Substitutions in a nanobody against an ACT domain-containing protein

The target is an ACT domain-containing protein from an unclassified Phenylobacterium.

Target sequence: MADGVLPPAGPARRTFLIEAHPRGDAVLRVLGPFAVQGADIVTIESEQTPARTSIRIEAAGLDAGVAQQLARRLRALPVVIGVGLGWRALA

Starting nanobody, numbered sequentially along the chain: QVQLVESGGGLVQAGGSLRLSCAASGFTISEALPAWYRQAPGKEREWVAAINVDDGSTKYADSVKGRFTISRDNAKNTVYLQMNSLKPEDTAVYYCYVASFFYYWGQGTQVTVSA

Every structure and binding outcome here comes from computation rather than experiment.

We begin with L33→F in the binder's CDR1, where leucine rests against target E19, G82 and V83. Does the binder become less sticky? Yes, it is predicted to, and the starting design remains the current lead. No reliable pose emerges; the larger ring may fit less comfortably than leucine.

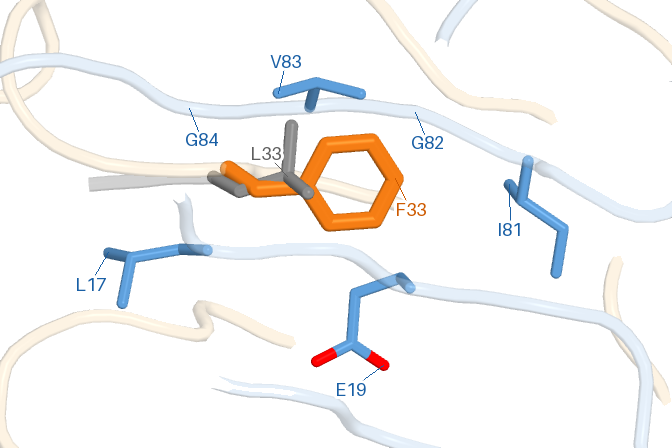
L33→F near target E19, G82 and V83, with the old side chain gray, the new one orange and target residues blue. Here and below, any dashes link polar atoms that lie close in one sampled model; a bond that most other predictions lack is treated as absent in the text.

Next comes N52→Q + A99→R. In CDR2, N52 hydrogen-bonds to target R75 and the V83 backbone; in CDR3, A99 touches target E19. Would a colleague be right to expect poorer binding? No, predicted binding is stronger, and this becomes the current lead. Q52 trades the R75 hydrogen bond for one to the target's I81 backbone. R99 forms a salt bridge with target E19, lies against L17 and bonds to the I18 backbone. These gains seem to outweigh the loss of backbone bonds from binder S100 and F101 to target R56, though neither substitution can take sole credit.

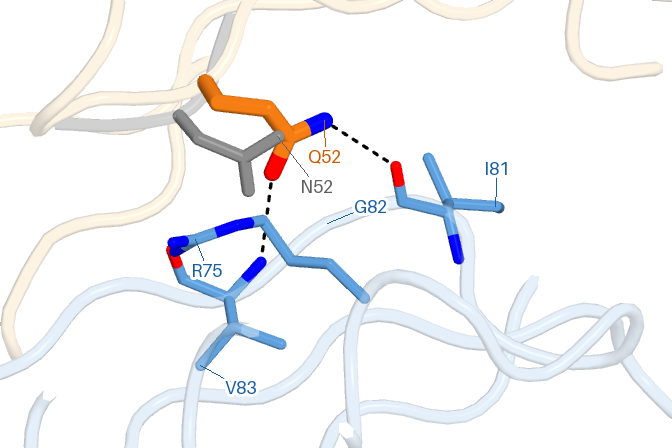
N52→Q near target R75, I81 and V83.

Consider L33→D + Q52→W. The leucine contacts target E19 and G82, and the glutamine bonds to the I81 and V83 backbone. Does the pair enhance binding? No, predicted binding falls sharply, with no dependable pose. Aspartate may repel target E19, and tryptophan cannot reproduce the amide's hydrogen bonding.

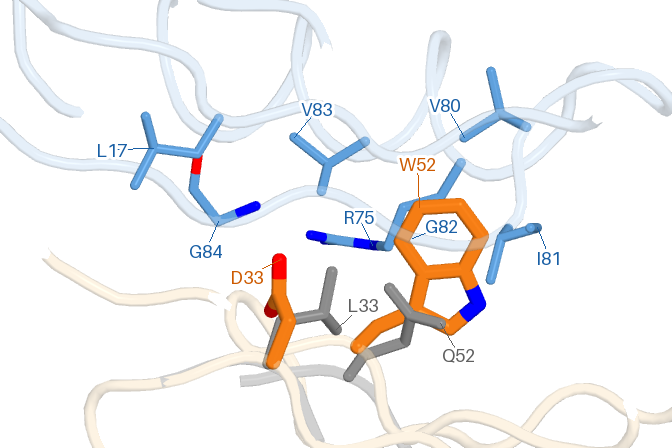
L33→D + Q52→W overlaid on the earlier design's pose, near target R75, I81 and G82.

Take R99→D + Y103→R, both in CDR3. R99 pairs with target E19, while Y103 lies against target R52 and S54. What effect should we expect? Binding is expected to diminish greatly, and the model cannot place the binder with confidence. Each substitution puts like charges together, aspartate near target E19 and arginine near target R52, so repulsion is plausible.

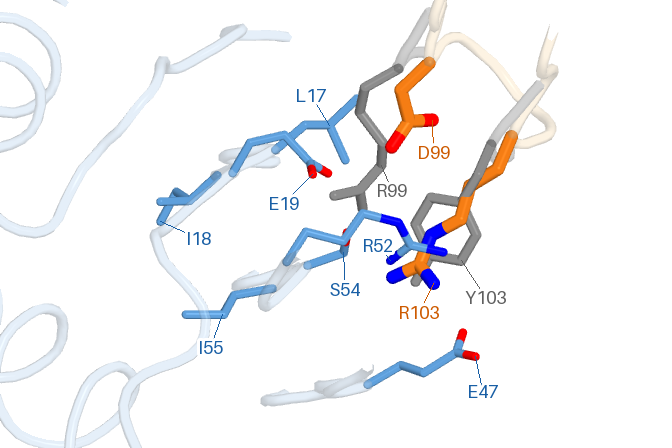
R99→D + Y103→R overlaid on the earlier design's pose, near target E19, E47 and R52.

Now try V53→P + S100→T. In CDR2, V53 grazes target V83 and G84; in CDR3, S100 grazes target L17. Is the binder less sticky? No, it is predicted to be stickier, and both substitutions enter the current lead. The new residues touch just as lightly, although binder R45 now meets target A51. Proline restricts the backbone and may hold CDR2 in a useful shape, but this design cannot separate its effect from threonine's.

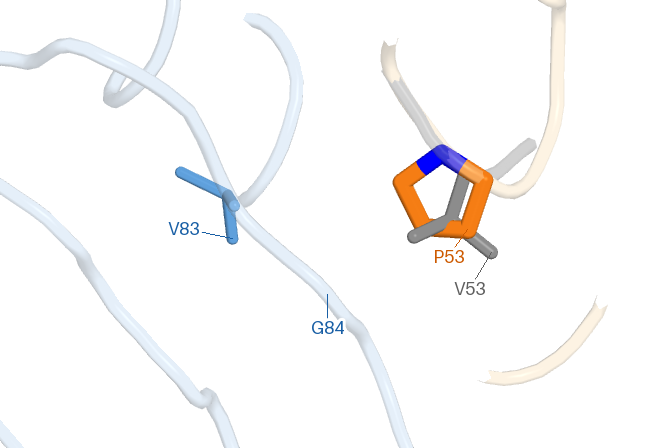
V53→P near target V83 and G84.

In L33→F + Y97→L, the leucine being replaced touches target E19 and G82. Y97, in CDR3, hydrogen-bonds to target E19 and S54 and lies against R52. Is it true that this design binds more poorly? Yes, far more poorly in the prediction. F33 adds contact with target I81, and L97 still touches E19 and R52 but cannot make the tyrosine's hydrogen bonds. That loss may compound the cost phenylalanine showed alone.

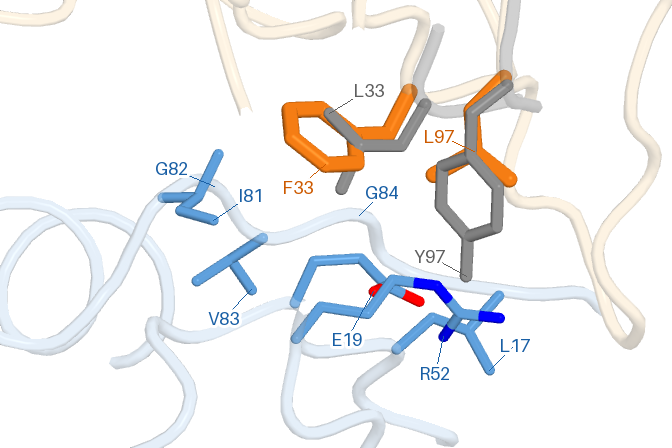
L33→F + Y97→L near target E19, R52 and I81.

D54→R replaces a CDR2 aspartate that forms a salt bridge with target R75. Does it enhance binding? No, modelled binding drops steeply, and no trustworthy pose is found. The likely cause is that an attraction to the target's arginine has become a repulsion.

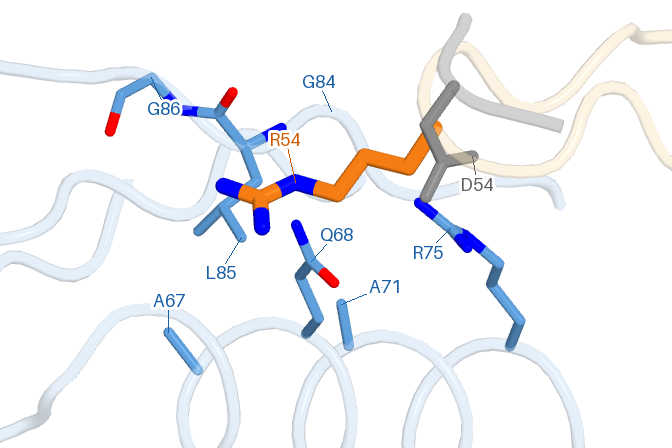
D54→R overlaid on the earlier design's pose, near target Q68 and R75.

P34→M alters a CDR1 residue with no lasting target contact. What is the expected effect? Binding is expected to improve, and M34 joins the current lead. Methionine makes no stable contact either. Elsewhere, binder P53 settles against target V83, D55 pairs with target R75, and Y103 bonds to target E47, while Y97 loses its bond to target S54. The benefit is presumably indirect, perhaps through better packing beneath the loops.

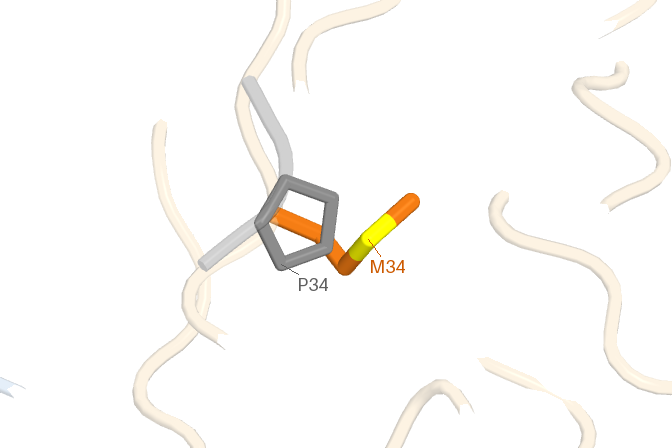
P34→M, with no target residue near enough to draw.

Turn to E31→R + P53→V. In CDR1, E31 brushes target W87, and P53 rests on target V83. Does the binder lose stickiness? Yes, a great deal by prediction, and its pose becomes uncertain. Removing proline may loosen CDR2, although the charge reversal could also contribute.

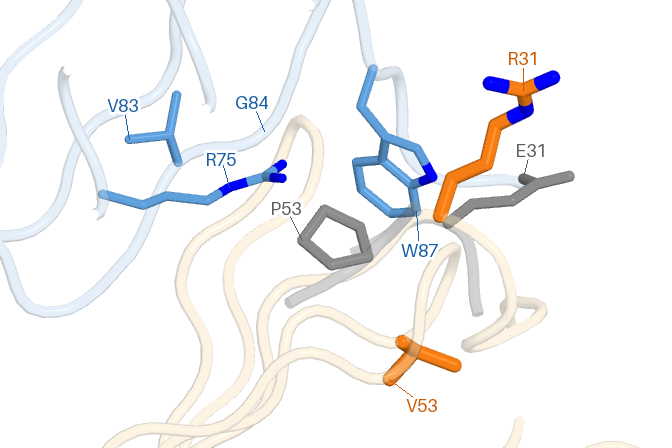
E31→R + P53→V overlaid on the earlier design's pose, near target V83 and W87.

T28→V changes a CDR1 threonine that has no persistent contact with the target. Should we suspect poorer binding? No, predicted binding is comparable, and the current lead stays. Valine is similar in size and also makes no lasting contact, so the hydroxyl seems dispensable.

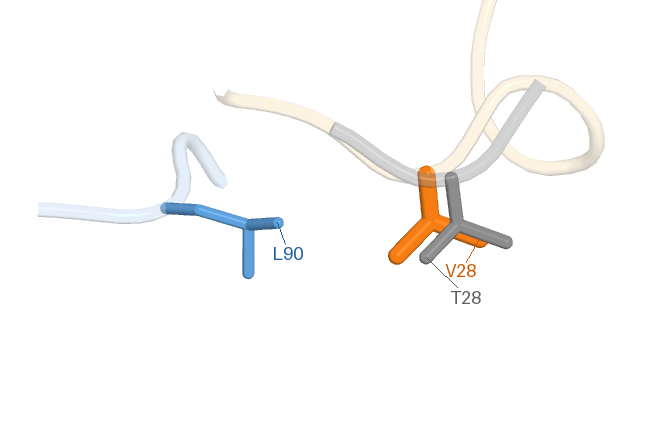
T28→V near target L90.

With E31→L + F102→V, we replace residues that only skim target W87 and, from CDR3, target M1. Is binding enhanced? No, computed binding is about unchanged, so neither is kept. Both light contacts fade, suggesting they contribute little.

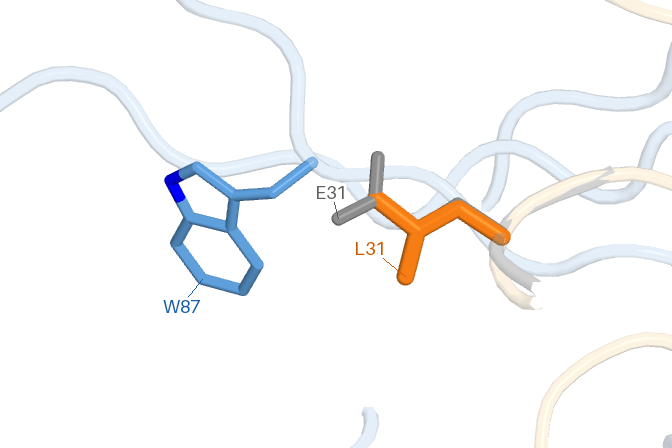
E31→L near target W87.

Next is F27→W + D55→Q. F27 in CDR1 makes no regular target contact, whereas D55 in CDR2 has a salt bridge to target R75. What should happen to binding? It is expected to diminish. Neither new residue holds onto the target, and binder Y103 loses target E47. The missing negative charge is the readiest explanation, though tryptophan might also disturb CDR1.

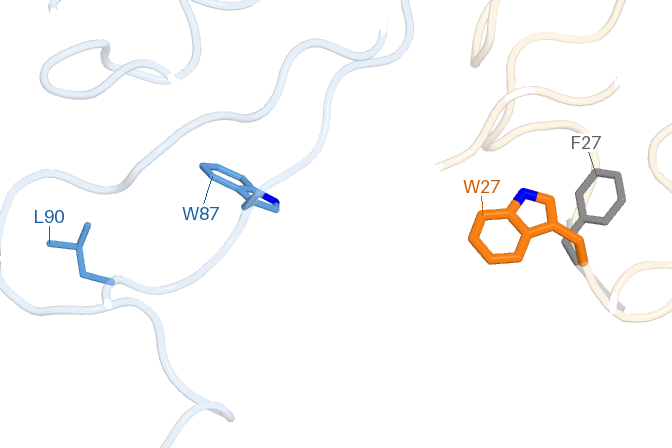
F27→W near target W87 and L90.

Q52→N + T100→S restores two starting residues. Q52 now bonds to target R75 and the I81 and V83 backbone, while T100 brushes target L17. Is the binder less sticky? No, it is predicted to be about equally sticky, and the current lead stands. N52 gives up the I81 bond but keeps the others, and S100 still brushes L17. This hints that the earlier paired gains owed more to R99 and P53.

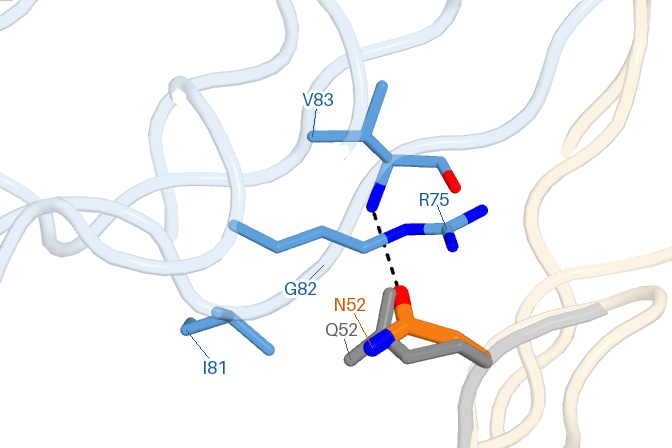
Q52→N near target R75, I81 and V83.

Y97→Q replaces the tyrosine that bonds to target E19 and lies against E19 and R52. Would you agree that it binds more poorly? The prediction says it does. Glutamine scarcely reaches either residue, and binder Y103 loses its packing against target E47. Polarity alone seems insufficient without the ring's reach and broad face.

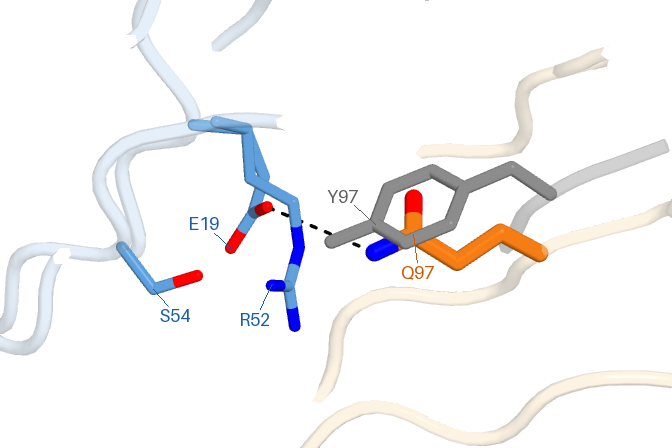
Y97→Q near target E19, R52 and S54.

Consider A50→Y + F102→V. A50, in CDR2, lightly touches target I81, and F102 skims target M1. Does this enhance binding? No, predicted binding is greatly reduced. Y50 presses against target E19, I81 and G82, and V102 makes no lasting contact. Binder Y97 regains its bond to target S54, but K59 loses one to the target's L77 backbone. Since V102 was tolerated in another pair, crowding by tyrosine is the likelier cause, despite its added contacts.

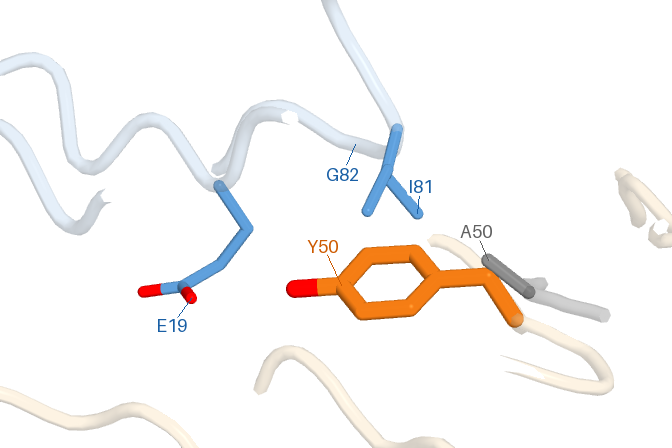
A50→Y near target E19, I81 and G82.

In Q52→N + R99→G, we change the amide that bonds to target R75, I81 and V83, and the arginine that engages target L17, I18 and E19. What do we expect? A large loss of predicted binding. N52 keeps only its V83 hydrogen bond, glycine hardly touches E19, and binder Y103 loses target E47 and R52. Asparagine was tolerated before, so removing arginine probably does most of the damage.

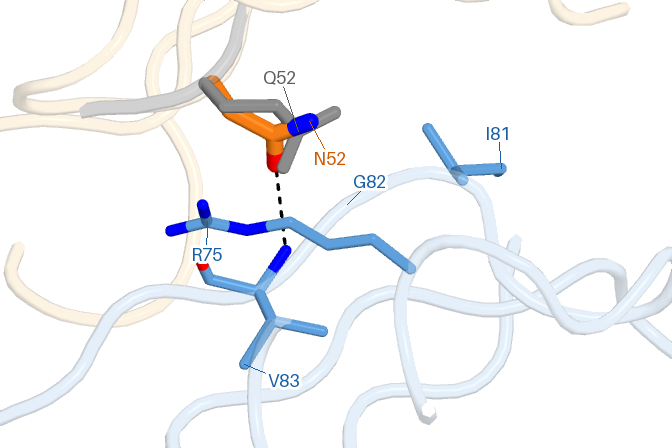
Q52→N near target R75, I81 and V83.

D54→E + R99→M alters the residues that form salt bridges with target R75 and E19, respectively. Does the binder become less sticky? Yes, according to the model. E54 keeps the charge but no longer holds R75, and binder Q52 loses its bond there too. M99 lies along target L17, I18 and E19 without arginine's polar bonds. Both length at 54 and charge at 99 may matter, but their effects are not separated.

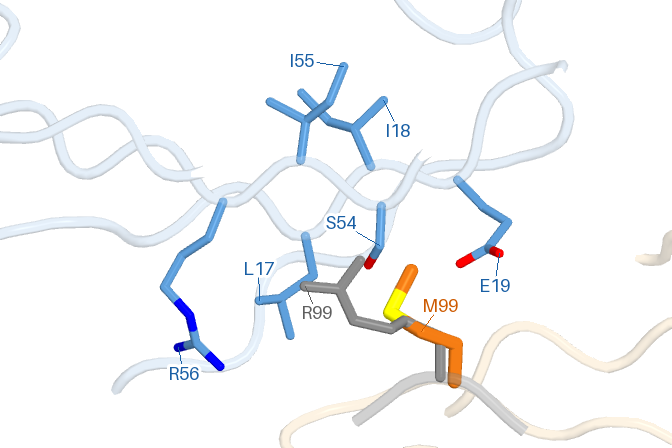
R99→M near target L17, I18 and E19.

Now take Q52→Y + Y103→W. Q52 bonds to target R75 and nearby backbone, while Y103 bonds to target E47 and rests against R52. Is a colleague right to predict poorer binding? Yes, modelled binding is far poorer, with no credible pose. Both replacements are bulkier and could disrupt these hydrogen bonds.

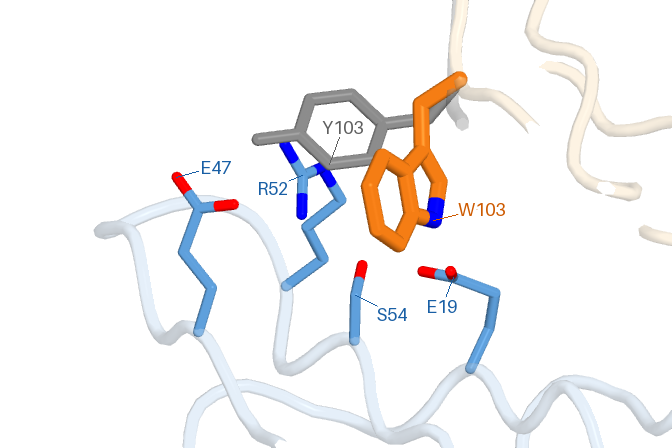
Q52→Y + Y103→W overlaid on the earlier design's pose, near target E19, E47 and R52.

P53→V on its own replaces the proline resting on target V83. Does it enhance binding? No, predicted binding falls a long way. Valine only grazes V83 and G84, and binder Q52 and D55 lose their hydrogen bond and salt bridge to target R75. This isolates the proline's value and supports the idea that it positions its CDR2 neighbours.

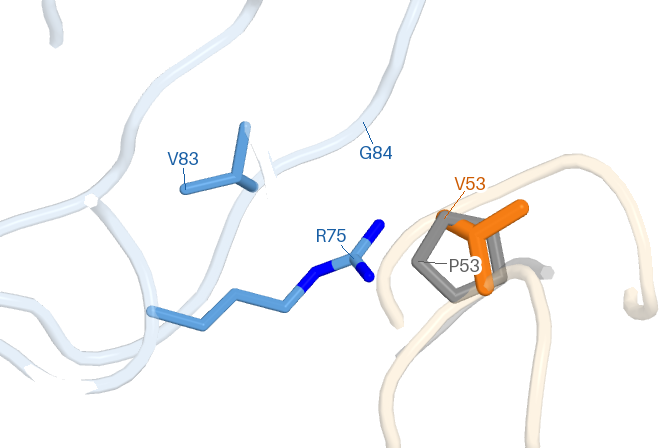
P53→V near target R75, V83 and G84.

The best design overall carries P34→M + N52→Q + V53→P + A99→R + S100→T. It is predicted to bind far better than the start, with a confidently modelled interface.

Its sequence is: QVQLVESGGGLVQAGGSLRLSCAASGFTISEALMAWYRQAPGKEREWVAAIQPDDGSTKYADSVKGRFTISRDNAKNTVYLQMNSLKPEDTAVYYCYVRTFFYYWGQGTQVTVSA

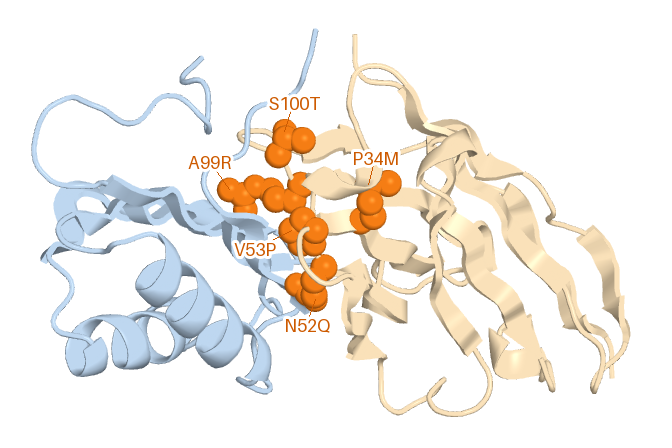
The final complex, with the target pale blue, the binder pale orange and side chains that differ from the start as orange spheres.

What does this target want from a binder? Around target R75, the predictions favor aspartates at binder positions 54 and 55, an amide at 52 and proline at 53. Around target E19, they favor arginine at 99, tyrosine at 97 and leucine at 33, with Y103 reaching target E47 and R52. Methionine at 34 appears to help indirectly. Binder W47 against target H21 and I81, K59 on the target backbone, and F101 against target T15, L17 and R88 also carry contacts, but were never varied.

The predictions disfavor positive charge facing target R75 or R52, negative charge facing target E19, aromatic bulk at binder positions 33, 50 and 52, and loss of P53, though several of these lessons rest on paired substitutions. Binder positions 28, 31, 100 and 102 appear more forgiving.